Biochemist: The target is a bacterial dUTP diphosphatase: MDLRVTKLDPRAVIPEYKTSLAACFDLTVIEDAIVPAHQQVLLRTGLGFGIPKEHAMLIFSRSSTFMKFGVILANGVGMIDSDYSGETDEIFLAVLNPGMDDVKIQAGSRVAQAMIIERPTMRFVEGPAEDINRGSFGTTGGHGAPGV

The starting binder is a nanobody, numbered sequentially rather than by an antibody scheme: EVQLVESGGGVVQPGRSLRLSCAASGFTISRSFMHWVRQAPGKGLEWIGNIFNPRLLQYNPSLKSLVTISRDDSTNTLYLQMNSLRAEDTAIYYCARAPSGLLTTDPELIPFDYWGKGTLVTVSS

This is the structural model for those sequences.
Amino acid sequence: MDLRVTKLDPRAVIPEYKTSLAACFDLTVIEDAIVPAHQQVLLRTGLGFGIPKEHAMLIFSRSSTFMKFGVILANGVGMIDSDYSGETDEIFLAVLNPGMDDVKIQAGSRVAQAMIIERPTMRFVEGPAEDINRGSFGTTGGHGAPGV
Amino acid sequence: EVQLVESGGGVVQPGRSLRLSCAASGFTISRSFMHWVRQAPGKGLEWIGNIFNPRLLQYNPSLKSLVTISRDDSTNTLYLQMNSLRAEDTAIYYCARAPSGLLTTDPELIPFDYWGKGTLVTVSS
């Protein structure tokens, strides 16, 4: 399955899966940045994506993001909808420095990783809660069975 | 060489509108975090807002109803539209560039790398 990627900035780094079984691809920042203590900063990737319909992109910290840089993703998990695909729809990494000192992040650093997931289309229908007594507390044979 | 040149300041009556311009050269404003900041006489810096692109446009909440930031990529020019001007809007207005998008309204924490010389707006009856 093809994923359109666009360099919205000539310094942008086209991502790749590191192995054939890798779930995520790395996102590389393209400018030096300072993340002041206790502040949030948007980091540029220079990339836009043509996310397929019925799909979304999730953005996660890498295992080394906090250990190496001392930052976390400010939004926890980034969520990019398929309609975020225009010429002005650059992917940013929102990071928070929870530490006491300013940190520097150098251009070329792989600060986050992303994956594409299929997402279902849902319609909300209001209704009563279902019976949750069945099977979750050691009962067997269905709801309302006598004994045990 | 990076240059930022503000224009459009002057004396204006209360209740009127004014549009400030910031002509940029030496870089492309459409790929930069651009800000407006002002300084009233005897006051500290006050952040007005920023723009990176039409989807990433932020304002100081206390000024949001009074100002509009826009840009013209074809002329590499940043704009500040100010409406219903009041005497307290008298200030020197600066445009400035930052290398990253800081999500704070405190201009002391924004790592601006270039500033314009500013344009004076005086609101007086």

Where does it sit?

Structural biologist: Across the target's strands around L42, R44 and F92, and on neighbouring loops. CDR1 reaches target L8 and R44, CDR2 covers target F92 and the loop from Y84 to E90, and CDR3 runs along target Q39 to L42. All structures and binding outcomes here are computed, not measured.

Biochemist: How does predicted affinity change with F33L, F52Y and L103F?

Structural biologist: It falls, so the starting design remains our reference, the best so far. Binder F33 and F52 lie against target R44 and F92, while binder L103 meets target Q40 and L42. The variant has no reliable pose, so its contacts cannot tell us which swap hurts.

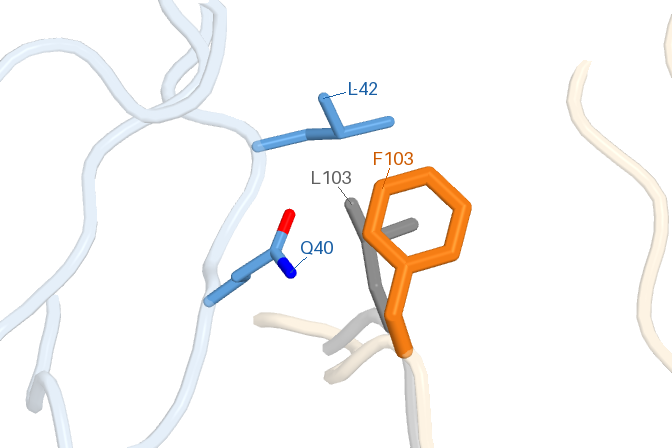
L103F is overlaid on the reference pose, with the old side chain gray, the new one orange, and target Q40 and L42 blue. These views use one predicted model apiece and draw its polar contacts as dashes; the text follows the consensus of the predictions, so the two can differ.

Biochemist: Does the R55Y, P99R and G101D variant retain less affinity than the reference?

Structural biologist: Yes, it is predicted to retain less. Binder R55 forms a salt bridge with target D89, which tyrosine cannot replace. Binder G101 shares a backbone hydrogen bond with target L42, and binder P99 grazes target E31 and D32. Losing the bridge or crowding the glycine site could matter, but the new placement is uncertain.

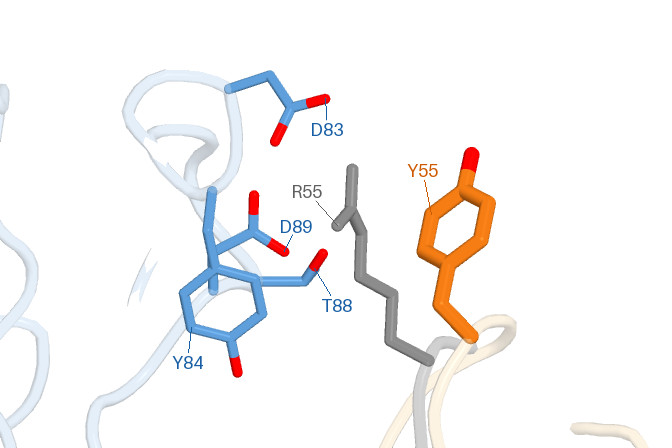
R55Y is overlaid on the reference pose beside target Y84 and D89.

Biochemist: Is the nanobody a worse binder after R31Q, F52D and P54Y?

Structural biologist: Yes, it is expected to bind worse. In the reference, binder R31 hydrogen-bonds to target L8's backbone, and binder P54 rests on target T88. No dependable pose emerges, though replacing F52's ring with a negative charge near target E90 is plausibly unfavorable.

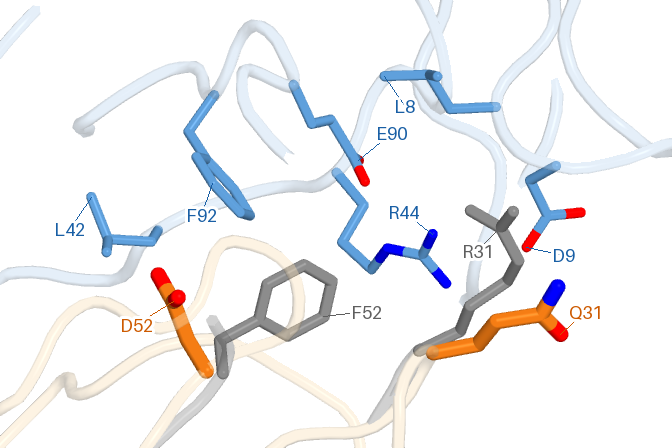
F52D and R31Q are overlaid on the reference pose near target L8, R44, E90 and F92.

Biochemist: After R31Y, N53K and L103W, does binding go down?

Structural biologist: Yes, modelled binding goes down. Binder R31 and N53 hydrogen-bond to the target backbone at L8 and T88, respectively. Their replacements may miss those bonds, and tryptophan may crowd the target strand, but there is no trustworthy pose to check.

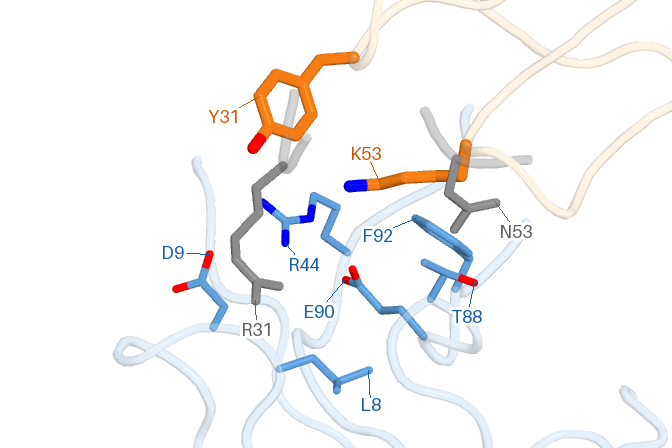
N53K and R31Y appear with target L8, R44 and T88.

Biochemist: Does binding survive G101R, L103I and L109I intact?

Structural biologist: No, predicted binding weakens. Binder G101 and L103 pair backbone to backbone with target L42 and Q40, and binder L109 leans on target Q39. A long arginine or an isoleucine branching near the backbone might disturb that pairing, though the variant's position is unresolved.

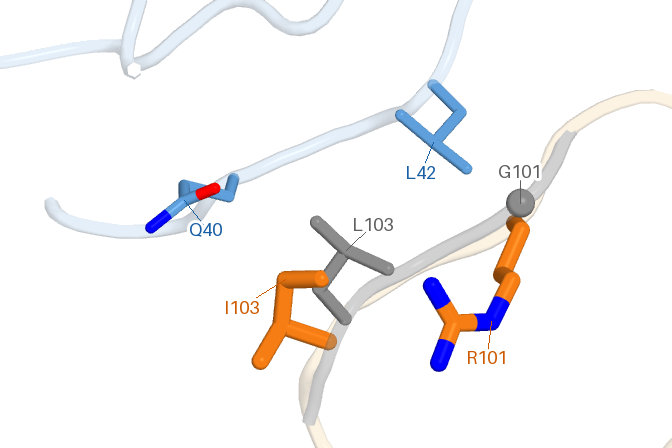
L103I and G101R appear beside target Q40 and L42.

Biochemist: What happens to predicted affinity with R31W, R55T and G101V?

Structural biologist: It falls. The swaps remove the arginines that engage target L8 and D89, and add bulk where the binder's backbone meets target L42. Any of these could contribute, and no convincing pose separates them.

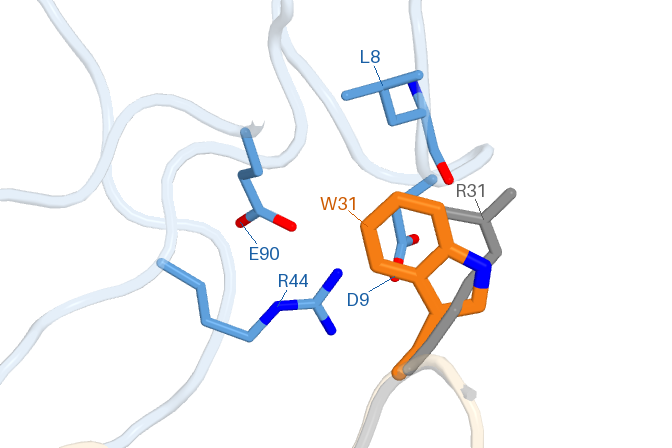
R31W is overlaid on the reference pose near target L8, D9 and R44.

Biochemist: Does the S100T, L102I and P107A variant retain less affinity?

Structural biologist: No, it is predicted to hold more, and becomes the reference. Binder S100 only brushed the target, whereas T100 packs against target A33 and V41, suggesting that its extra methyl suits this nonpolar patch. Binder I102 gives up leucine's packing on target P36 and skims target Q40 and V41, while binder L103 loses its backbone bond to target Q40. Binder position 107 has no steady contact either way. Threonine is a plausible contributor, but it is not isolated.

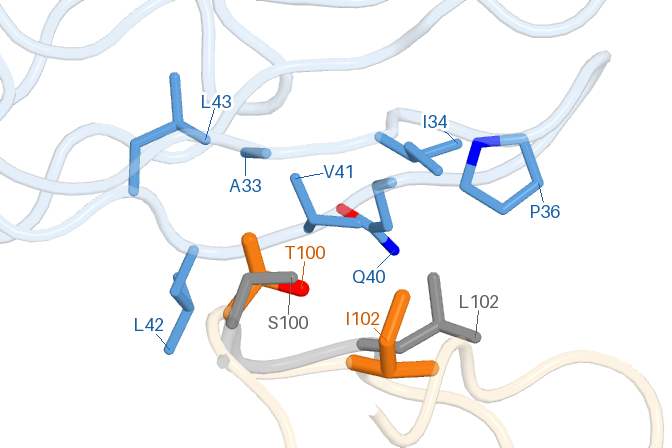
S100T and L102I appear with target A33, P36, Q40 and V41.

Biochemist: Is it a worse binder after L56I, I102L and L103N?

Structural biologist: Yes, it is predicted to bind far worse, with no reliable placement. Binder L56 sits against target L42 and F92, and binder L103 also covers target L42. Since I102L restores a starting residue, I suspect the altered branching at 56 or the polar amide at 103.

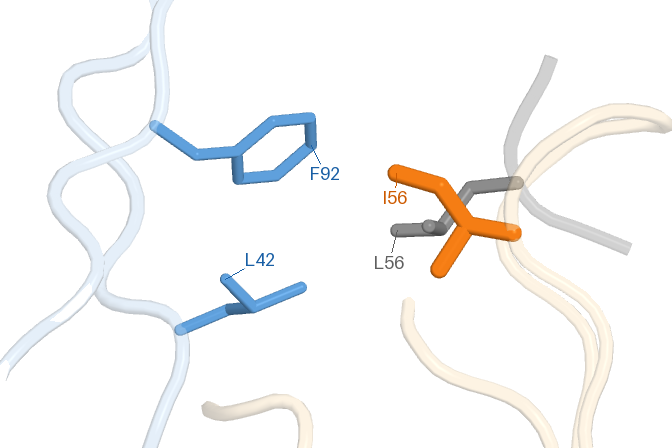
L56I appears beside target L42 and F92.

Biochemist: Does binding go down with P99L, L109G and P111L?

Structural biologist: No, computed binding goes up greatly, making this the reference. Binder L111 packs against target I34, which proline only grazed. Binder G109 trades leucine's packing on target Q39 for glancing contacts, and binder L99 lightly touches target E31 and D32. Elsewhere, binder L103 gains target A94, while binder N53 and P54 stop packing on target T88. Removing two prolines and adding glycine may let CDR3 settle onto nonpolar surface, but the swaps share the credit.

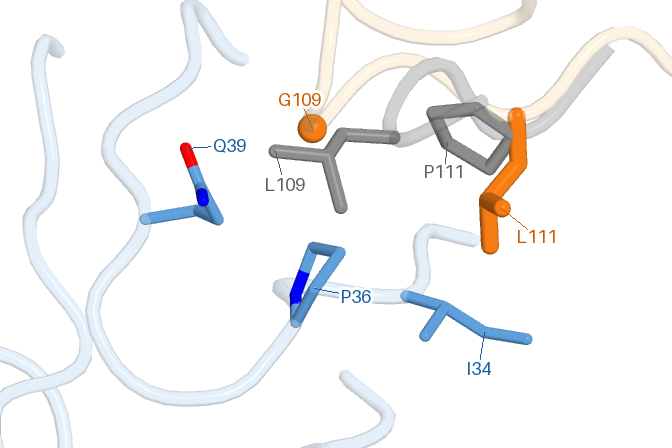
L109G and P111L appear with target I34, P36 and Q39.

Biochemist: Does binding survive T105D, D106N and E108Q?

Structural biologist: Yes, and it is predicted to improve, so all three join the reference. None of the old residues touches the target steadily, and afterwards only binder Q108 brushes target Q39. The loop loses some net negative charge, but the contacts don't explain the gain.

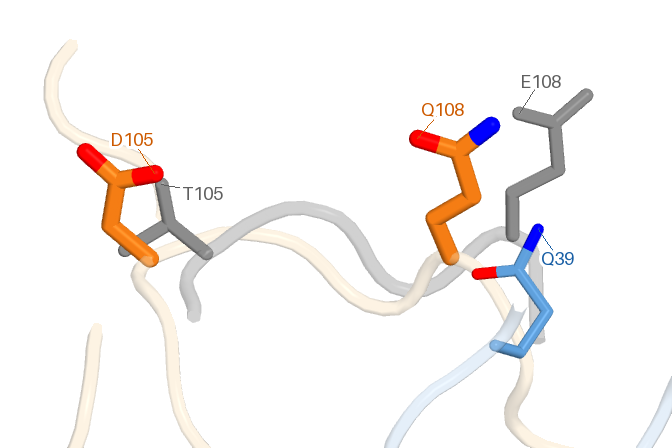
E108Q and T105D are shown with target Q39.

Biochemist: How does predicted affinity respond to F52Q, R55W and L103R?

Structural biologist: It falls steeply. In the reference, binder L103 nestles against target Q40, V41, L42 and A94, a largely nonpolar site that probably suits arginine poorly. The variant also forfeits the ring against target F92 and the charge paired with target D89. Its own contacts cannot be assigned.

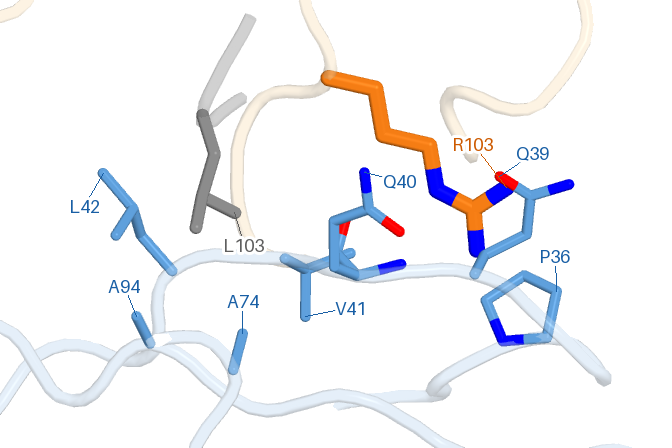
L103R is overlaid on the reference pose among target Q40, V41, L42 and A94.

Biochemist: Does the R31L, N53I and L111F variant retain less affinity?

Structural biologist: Yes, far less is predicted. Binder R31 now lies against target D9 and P10, and binder N53 still bonds to target T88's backbone. Greasy replacements may suit those polar surroundings badly, and phenylalanine may be too bulky beside target I34. Without a credible pose, these remain guesses.

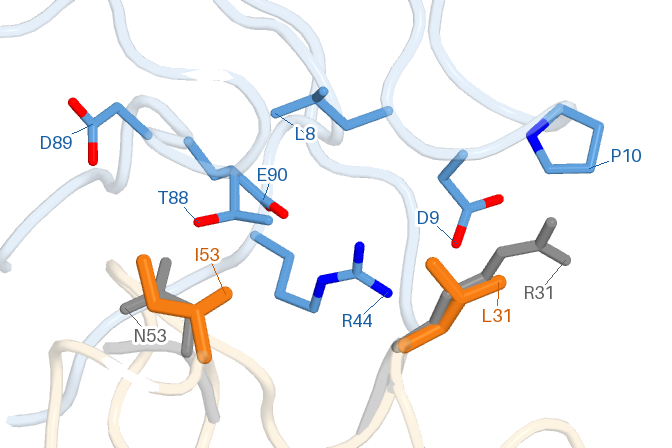
R31L and N53I are overlaid on the reference pose near target D9, P10 and T88.

Biochemist: Is it a worse binder after F52Y, L99P and Q108E?

Structural biologist: Yes, it is modelled to bind worse. Binder Y52 keeps the packing on target R44, E90 and F92 and adds hydrogen bonds to the first two. However, binder L99 packs on target E31 in the reference, and proline only grazes it. Binder position 108 brushes target Q39 either way. Binder N53 regains packing on target T88, while binder R31 loses it on target D9. The reversions may outweigh the new bonds, or the hydroxyl may not repay the cost of shedding water.

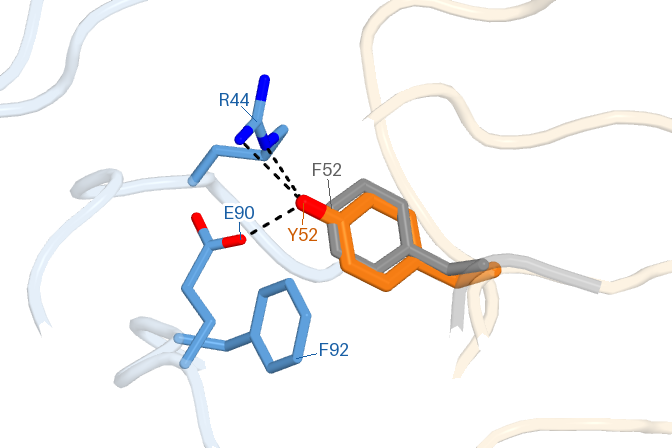
F52Y appears with target R44, E90 and F92.

Biochemist: After L56M, G109Y and I110Y, does binding go down?

Structural biologist: Yes, predicted binding drops sharply, leaving no clear pose. Binder G109 and I110 only skim the target around V41, so two large rings might crowd or reshape the loop. Methionine might also fit target L42 and F92 less snugly than leucine.

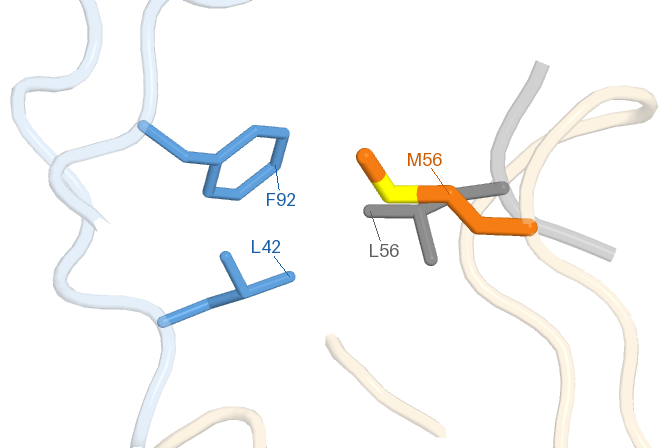
L56M appears beside target L42 and F92.

Biochemist: Does binding come through R55F, L99I and L103W intact?

Structural biologist: No, it is expected to weaken greatly. Binder R55 bonds to target D83's backbone, rests on target Y84 and pairs with target D89, and phenylalanine can supply neither polar interaction. The other swaps may upset leucine packing at target E31 and around target L42, though the variant cannot be placed reliably.

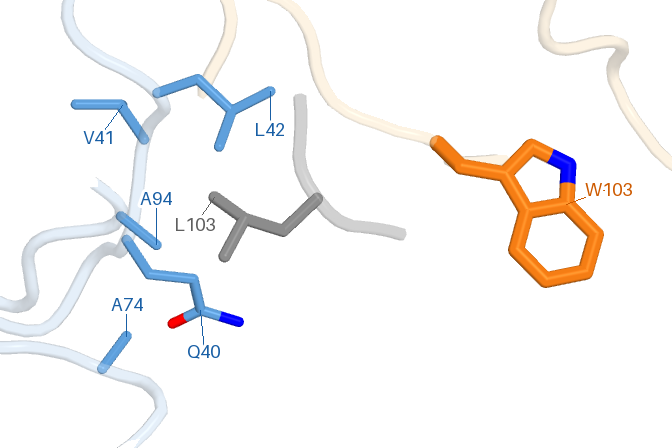
L103W is overlaid on the reference pose among target Q40, V41, L42 and A94.

Biochemist: Which design is best overall?

Structural biologist: The one carrying P99L, S100T, L102I, T105D, D106N, P107A, E108Q, L109G and P111L, all in CDR3. It is predicted to bind far better than the start, with a confidently modelled interface: EVQLVESGGGVVQPGRSLRLSCAASGFTISRSFMHWVRQAPGKGLEWIGNIFNPRLLQYNPSLKSLVTISRDDSTNTLYLQMNSLRAEDTAIYYCARALTGILTDNAQGILFDYWGKGTLVTVSS

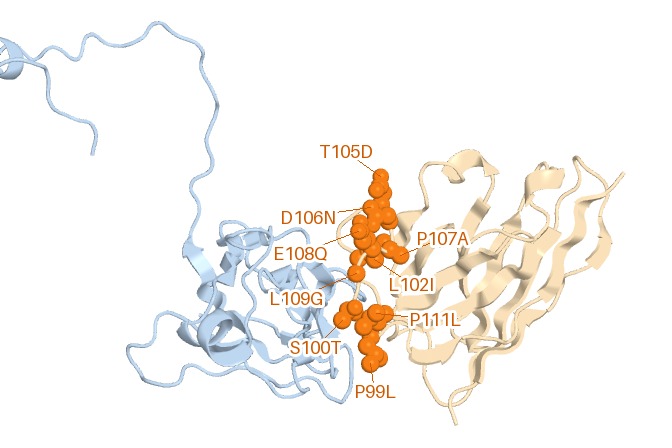
The final complex shows the target in pale blue and the binder in pale orange, with side chains that differ from the start as orange spheres.

Biochemist: What does this target want from a binder?

Structural biologist: The predictions favor aromatic binder F33 and F52 over target R44 and F92, with binder L56 against target L42 and F92. Around that core they favor polar residues: binder R31 by target D9 and P10, binder N53 bonding to target T88's backbone, and positive binder R55 paired with target D89.

In CDR3, they favor glycine at 101 for backbone pairing with target L42, threonine at 100 against target A33 and V41, and leucines at 99, 103 and 111, meeting target E31, the L42 and A94 patch, and I34, respectively.

They disfavor variants that remove binder R55's charge, put a side chain at 101, or make 103 aromatic, polar or charged. Even variants with isoleucine at 56 or 103 fare worse. Because the swaps always come in groups, each single-position preference is an inference.